The target is the flagellar protein FliJ from Alcaligenaceae.

Target sequence: MAQKNETLPTLIELAQTRADEAAKALQQITSERNKAQKQLDTLHEYRLDYARRLQEATQSGLSAGSYQNYRQFIATLDTAIVEQGKLITQFDQKIETGRKNWYAEKRRLNSYEALQSRQDMKLAAQQARKDQIASDEISASLYRRLRQQH

Starting minibinder sequence: TKDEDDEETKKEEKKRELYISAVILFFELADEAWENPDDDIDEKVAKRLQEFEDDFADIDDDDDDDDPFELFIKAAIKYLKKMFKAFLEDKKD

Here is the predicted structure of the unmutated complex.
């Protein structure tokens, strides 16, 4: 009865698919996290630039309106930097969850593969026993023929 | 419960991403306007602001107006629009 458990190959295929989907999801979250970091770097560059502009303008004699504009631009950047940091933290948490999920799917796949291997070994042992019985029967039949000739 | 929390978190993330994109867009357009004092910058800004409002409206369609997070994002968008109007008026003078 070779290959009677068709459910196990289906479970292995499903588990492999889920592991691949988990890996793809993790790559996608990581890509989003990297884009968010690049945006944070850009915000920091603007914040540094506008802080420098404000300092230079203050030394050169700055109108009240221009001073308020620079202050508002820097405040906007500071707020955006804080919000982007929160988003990156959320992505880092999703990455950690994604890693745990991927590992769980790989463990499930490994468990099914171990069961398949044990089943294959059982079927191979069963076939070896059948082959030995057939070989014994051929030997017994040949011995009977030889004995009848004397 | 868990599925509702994940969906709400996803909406919050999207709104935050739109806000950050709008802030970066503002500074990109401000830099462009400083280097190229051109009258068609008003049309470019108006187009980009409309695209941003359309993206935000897609997120906001099925929510209560009293949601504190949505009120915060609406206020932030309104503030950025106000900054652009002030910036463009200063540039024209």
């Amino acid at each position: 009865m070779a290959q009677k458990n068709e459910t196990l190959p289906t479970l292995i295929e499903l588990a492999q698919t889920r592991a691949d989907e988990a890996a793809k999801a993790l790559q996608q979250i990581t890509s989003e996290r990297n884009k968010a970091q690049k945006q944070l770097d850009t915000l920091h560059e603007y914040r540094l630039d506008y802080a420098r502009r404000l300092q230079e303008a203050t030394q050169s004699g700055l109108s009240a309106g221009s001073y308020q504009n620079y202050r508002q631009f820097i405040a906007t950047l500071d707020t955006a930097i804080v919000e982007q940091g929160k988003l990156i933290t959320q992505f880092d948490q999703k990455i950690e969850t994604g890693r745990k999920n991927w590992y769980a799917e790989k463990r499930r796949l490994n468990s099914y593969e171990a069961l398949q291997s044990r089943q294959d070994m059982k079927l191979a042992a069963q076939q070896a026993r059948k082959d030995q019985i057939a070989s014994d029967e051929i030997s017994a039949s040949l011995y009977r023929r030889l004995r009848q000739q004397h | 419960t868990k599925d509702e929390d994940d969906e709400e978190t996803k909406k919050e993330e999207k709104k935050r991403e739109l806000y950050i994109s709008a802030v970066i867009l503002f500074f990109e357009l401000a830099d462009e306007a400083w280097e190229n004092p051109d009258d068609d910058i008003d049309e470019k800004v108006a187009k980009r602001l409309q695209e941003f409002e359309d993206d935000f409206a897609d997120i906001d369609d099925d929510d209560d107006d009293d949601d504190p997070f949505e009120l915060f994002i609406k206020a932030a968008i309104k503030y950025l629009k106000k900054m652009f109007k002030a910036f463009l008026e200063d540039k024209k003078d």

All structures and binding effects here are model predictions, and experiments might show otherwise.

## Design 1

Problem: Are E12D, R16K and F27L predicted to improve the starting binder?

Solution: No, they make it far worse. Originally, binder R16 forms a salt bridge with target E83, and F27 lies against target Y46, Y50, F73 and L77; E12 has no stable contact. The variant cannot be placed reliably, so the cause is unclear. The starting design remains the baseline.

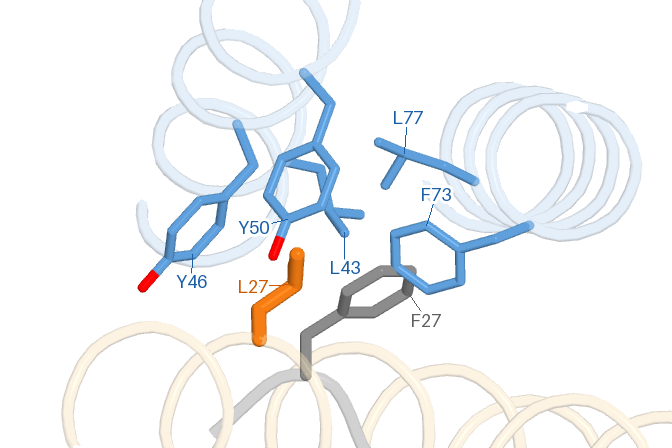
F27L beside target Y46, Y50, F73 and L77, with the old side chain gray, the new one orange and target residues blue. Each close-up shows one of several predicted models, with close polar atoms joined by dashes; the text follows the consensus of the predictions, so the two can differ.

## Design 2

Problem: Are R16T, V23L and F26M likely to reinforce the interaction?

Solution: No, they likely undermine it. Binder L23 reaches target L43 and L77, but the short, neutral T16 loses the salt bridge, and M26 leaves target F73. These losses may outweigh the new packing.

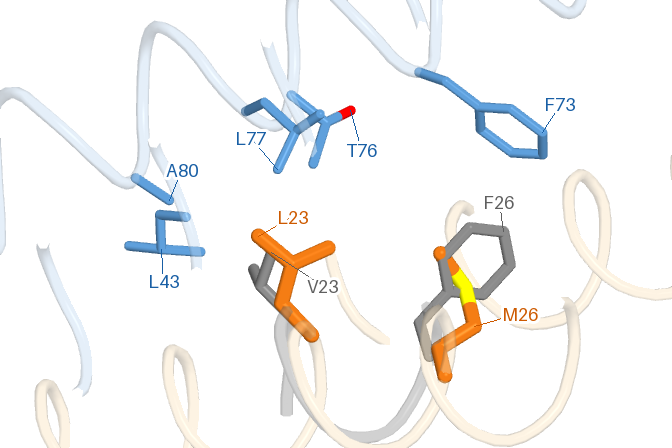
V23L and F26M near target L43, F73, T76 and L77.

## Design 3

Problem: How do E17L and Y19S affect the predicted favourability of binding?

Solution: It drops sharply. Neither residue at binder position 17 makes a lasting contact. Serine lacks the ring that Y19 rests on target A80, and binder I20 loses target L43, suggesting poorer packing along helix 1.

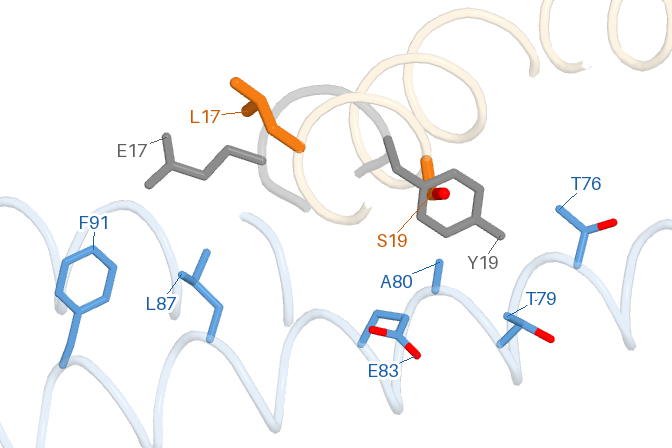
E17L and Y19S near target A80, E83 and L87.

## Design 4

Problem: In the model, do I20V, F26A and M83R tighten or loosen the complex?

Solution: They loosen it. Binder I20 touches target Q39, L43, A80 and Q84, whereas valine keeps only Q84. Binder A26 loses target F73, although R83 retains it and adds N69. The two smaller side chains plausibly cover too little surface.

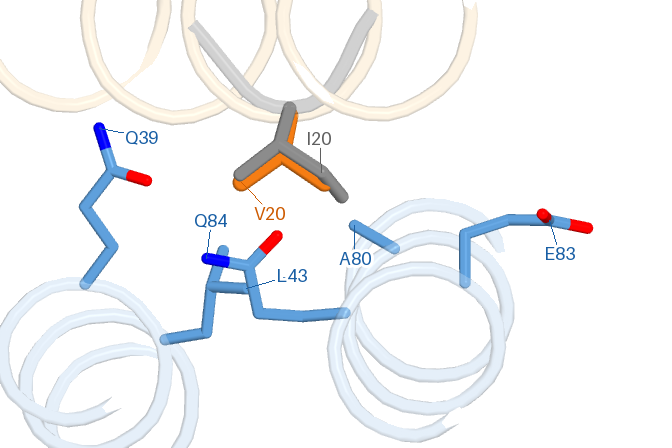
I20V beside target Q39, L43, A80 and Q84.

## Design 5

Problem: Do E13I, W34L and K91L make a better binder in the prediction?

Solution: Yes, they do. Binder position 13 gives up a salt bridge with target K94, keeps L87 and adds Q90 and F91. Binder L34 settles against target Y50, which tryptophan only grazes, while position 91 stays out of contact. Better hydrophobic packing may explain the gain, and all three substitutions enter the baseline.

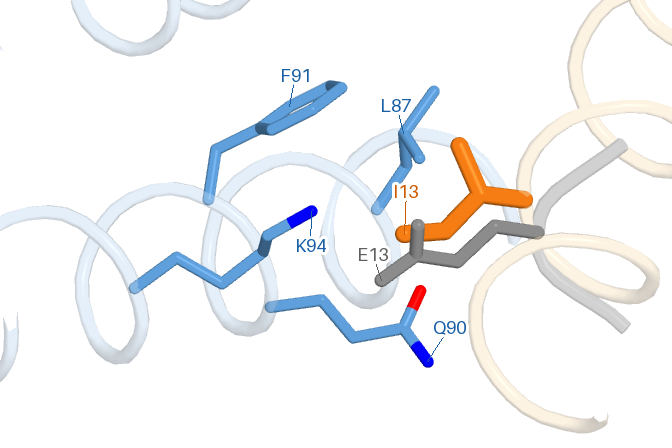
E13I beside target L87, Q90, F91 and K94.

## Design 6

Problem: Is the interaction likely to be strengthened by F27L and D90S?

Solution: No, it is likely much weakened. Binder positions 27 and 26 both lose target F73. On helix 3, S90 trades aspartate's hydrogen bonds with target S66 for one with N69. Either substitution could be responsible.

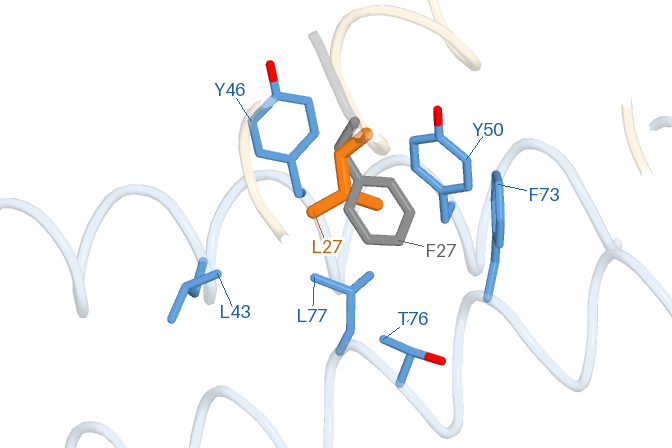
F27L among target Y46, Y50, F73 and L77.

## Design 7

Problem: What do I20T and A86K do to the computed favourability of binding?

Solution: It goes up. Binder T20 gives up target L43 and A80 but, unlike the similarly sized valine, keeps Q39 and hydrogen-bonds to Q84. Binder K86 hydrogen-bonds to target N69, which alanine hardly reaches. Polar partners seem to suit these amides, and both substitutions join the baseline.

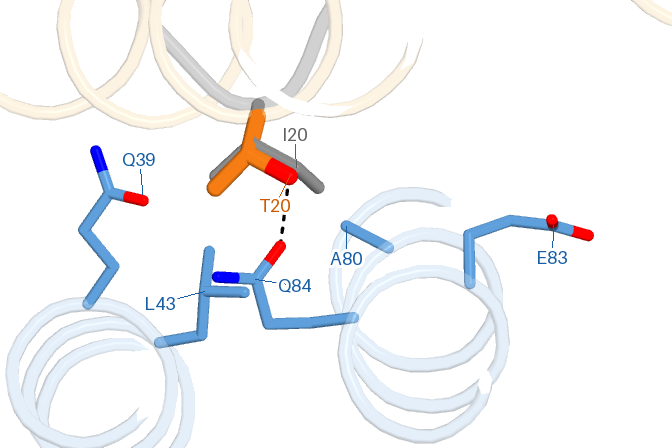
I20T beside target Q39, L43 and Q84.

## Design 8

Problem: Do E28K, F72A and M83Q tighten or loosen the modelled complex?

Solution: They loosen it. Binder A72 loses the ring's contacts with target T79 and E83. Binder M83 lies across target Q72, F73 and T76, but glutamine only brushes Q72. Position 28 remains marginal, so lost helix 3 packing is the likelier cause.

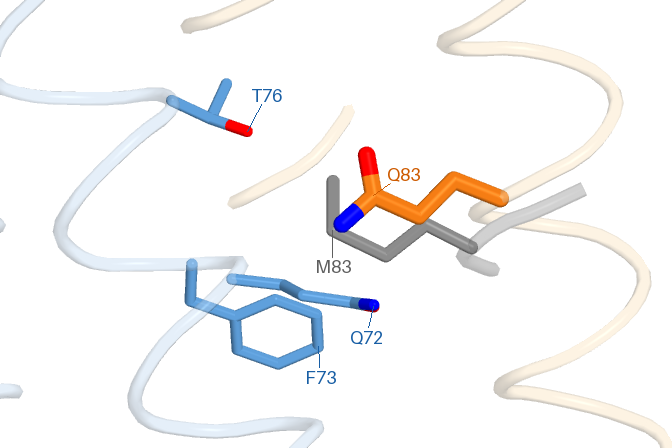
M83Q beside target Q72, F73 and T76.

## Design 9

Problem: Are F27L and M83Q expected to make a better binder?

Solution: No, a far worse one. Binder F27 and M83 both touch target F73 in the baseline, so the pair may strip its hydrophobic cover. Without a trustworthy pose for the variant, this remains a guess.

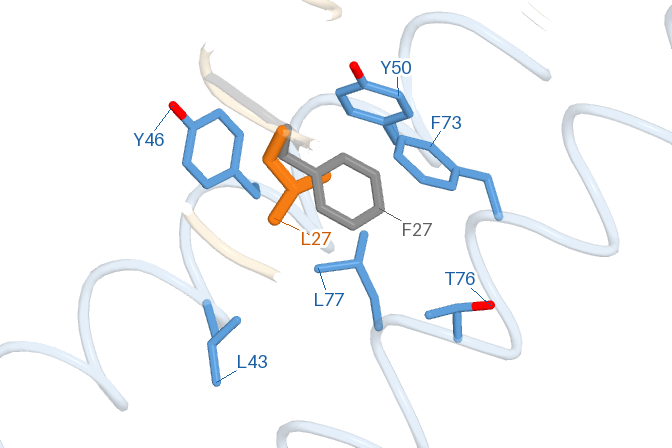
F27L near target Y46, Y50, F73 and L77.

## Design 10

Problem: Are R16K and F27L likely to reinforce binding?

Solution: No, they likely undermine it severely. Binder R16 pairs with target E83 and hydrogen-bonds to Q90, while lysine only skims them, suggesting that charge alone cannot replace arginine's broad guanidinium group. Binder L27 also loses target F73.

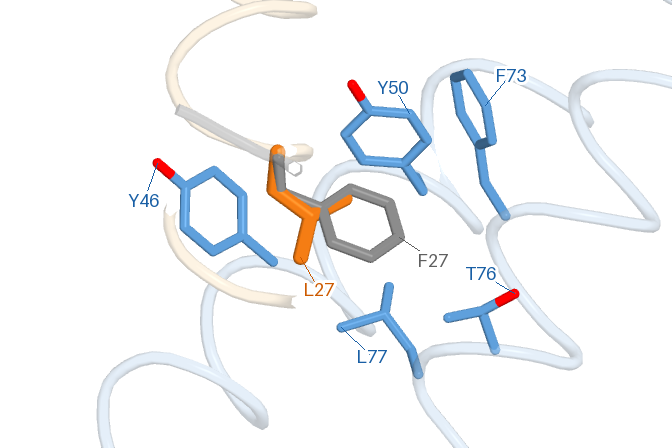
F27L beside target Y46, Y50, F73 and L77.

## Design 11

Problem: How does the predicted favourability of binding respond to D31L, F87L and D90S?

Solution: It falls steeply. Binder L31 removes a like-charge pairing with target D49 and touches Y46, Y50 and R53, but cannot keep aspartate's hydrogen bond to Y50. Binder L87 retains target F73, and S90 retains N69 while shifting from G65 to S66. Binder K86 loses its bond to N69. These contacts do not readily explain so large a fall.

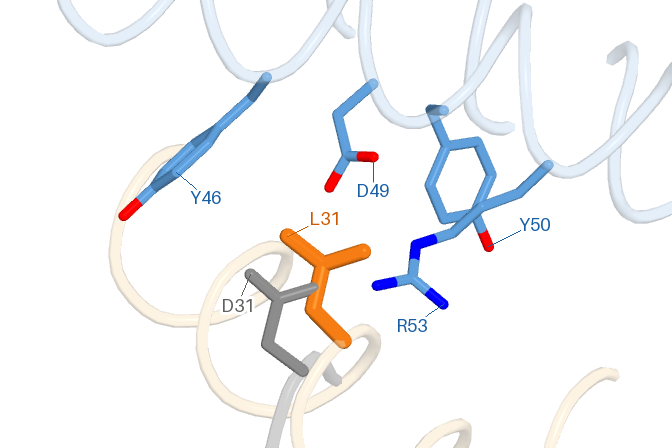
D31L beside target Y46, D49, Y50 and R53.

## Design 12

Problem: In the model, do L34I, F69L and F72W tighten or loosen the complex?

Solution: Neither; it is about the same. Binder I34 keeps target Y50 though not R53, W72 covers target T79 and E83 as phenylalanine does, and binder position 69 loses only a faint contact. These conservative swaps appear tolerated, but the baseline stays.

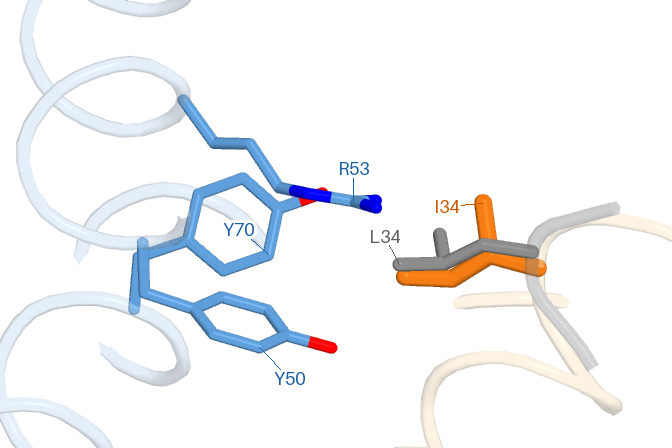
L34I beside target Y50 and R53.

## Design 13

Problem: Do F27L and A30I give a better predicted binder?

Solution: No, a much worse one. Binder I30 gains firm contact with target F73, but positions 26 and 27 lose it, and binder D31 and L34 lose contacts with target Y50. Extra bulk one turn away apparently cannot replace the ring.

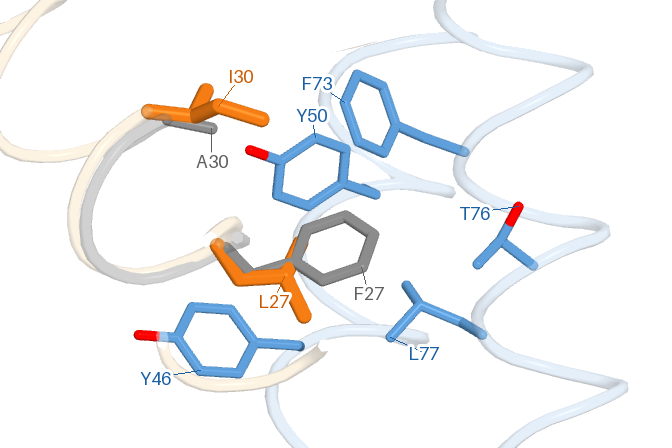
F27L and A30I near target Y46, Y50 and F73.

## Design 14

Problem: On the present baseline, are F27L and D90S likely to reinforce the interaction?

Solution: No, they likely undermine it badly. Binder L27 keeps all four target partners this time, and S90 still bonds to target N69. However, binder Y19, I24 and F26 lose target E83, T42 and F73 respectively, hinting that helix 1 sits less snugly.

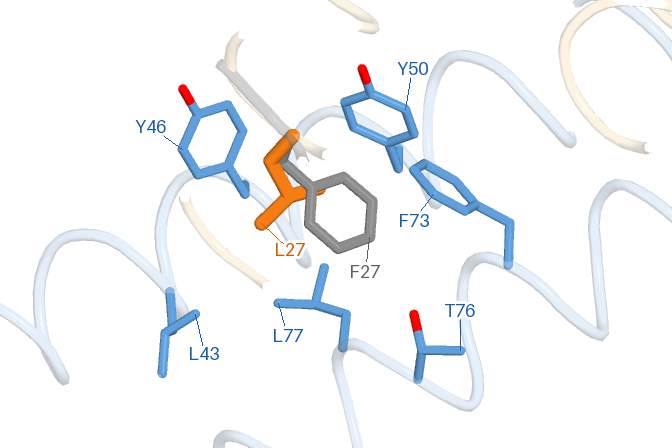
F27L among target Y46, Y50, F73 and L77.

## Design 15

Problem: How do Y19F, I24D and D90Y affect the computed favourability of binding?

Solution: It goes down greatly. In the baseline, binder Y19 touches target A80 and E83, I24 touches Q39, T42 and L43, and D90 bonds to N69. A charge beside target L43 could be costly, but the variant has no dependable pose to confirm this.

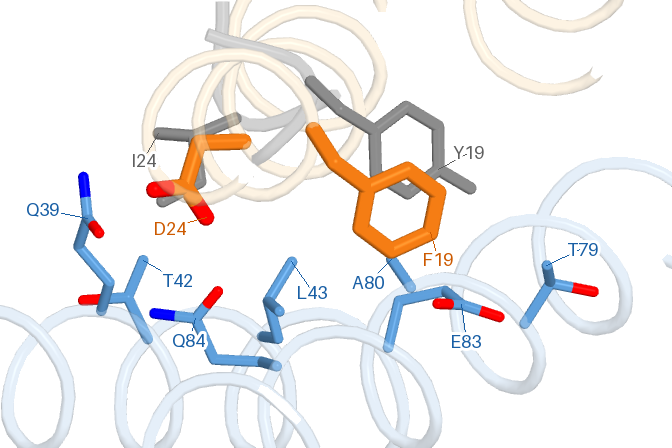
Y19F and I24D, laid onto the baseline's pose, near target Q39, T42, L43, A80 and E83.

## Design 16

Problem: Do F26Y and F27L tighten or loosen the predicted complex?

Solution: They loosen it. Binder L27 retains its four partners, but Y26 leaves target F73, and binder I24, L34 and F72 each lose a contact. Leucine may fill this aromatic patch less well than a flat ring, even when it touches the same residues.

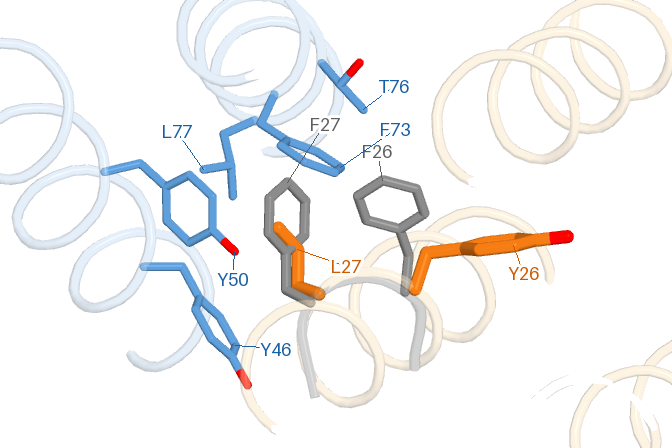
F26Y and F27L near target Y46, Y50 and F73.

## Design 17

Problem: Are I13M and D90P predicted to improve the binder?

Solution: No, they make it worse. Binder M13 keeps target L87 and F91 and adds Q90 and K94. Proline at 90 loses the hydrogen bond to target N69, and binder F72 loses T79 and E83. Proline may disturb helix 3, though its effect is not isolated.

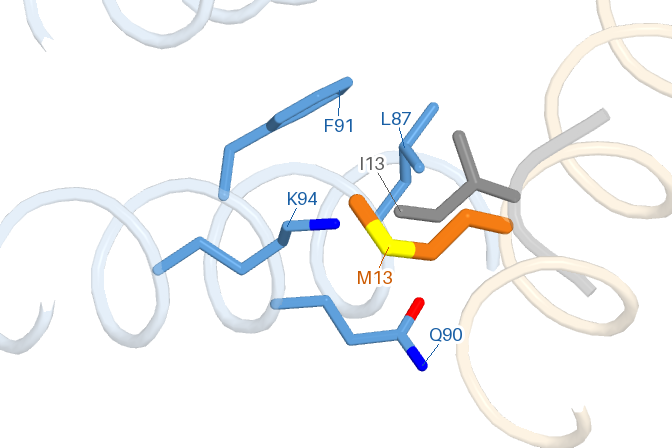
I13M beside target L87, Q90, F91 and K94.

## What the predictions favor

Design 7 is the best overall, predicted to bind far better than the start, with a confidently modelled interface. It carries E13I, I20T, W34L, A86K and K91L.

Final sequence: TKDEDDEETKKEIKKRELYTSAVILFFELADEALENPDDDIDEKVAKRLQEFEDDFADIDDDDDDDDPFELFIKAAIKYLKKMFKKFLEDLKD

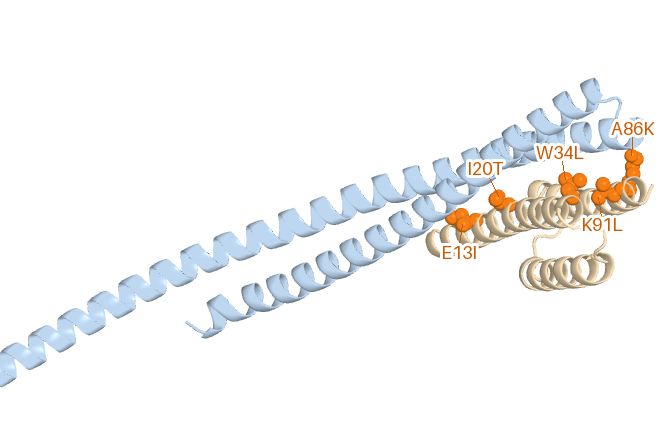
The final complex, with the target pale blue, the binder pale orange and side chains that differ from the start as orange spheres.

The predictions favor hydrophobic cover for target Y46, Y50, F73 and L77, centred on binder F27 and supported by F26, L34, M83 and F87. Further along, they favor aliphatic residues at binder 13 against target L87 and F91 and at 24 against L43, with aromatic rings at 19 and 72 near target E83.

The favored polar partners are binder R16 for target E83 and Q90, T20 for Q84, D31 for Y50, and K86 and D90 for N69.

The models argue against shrinking the contacting rings or replacing R16, M83 or D90. Every design containing F27L fares worse, although substitutions always come in groups, so each individual preference remains an inference.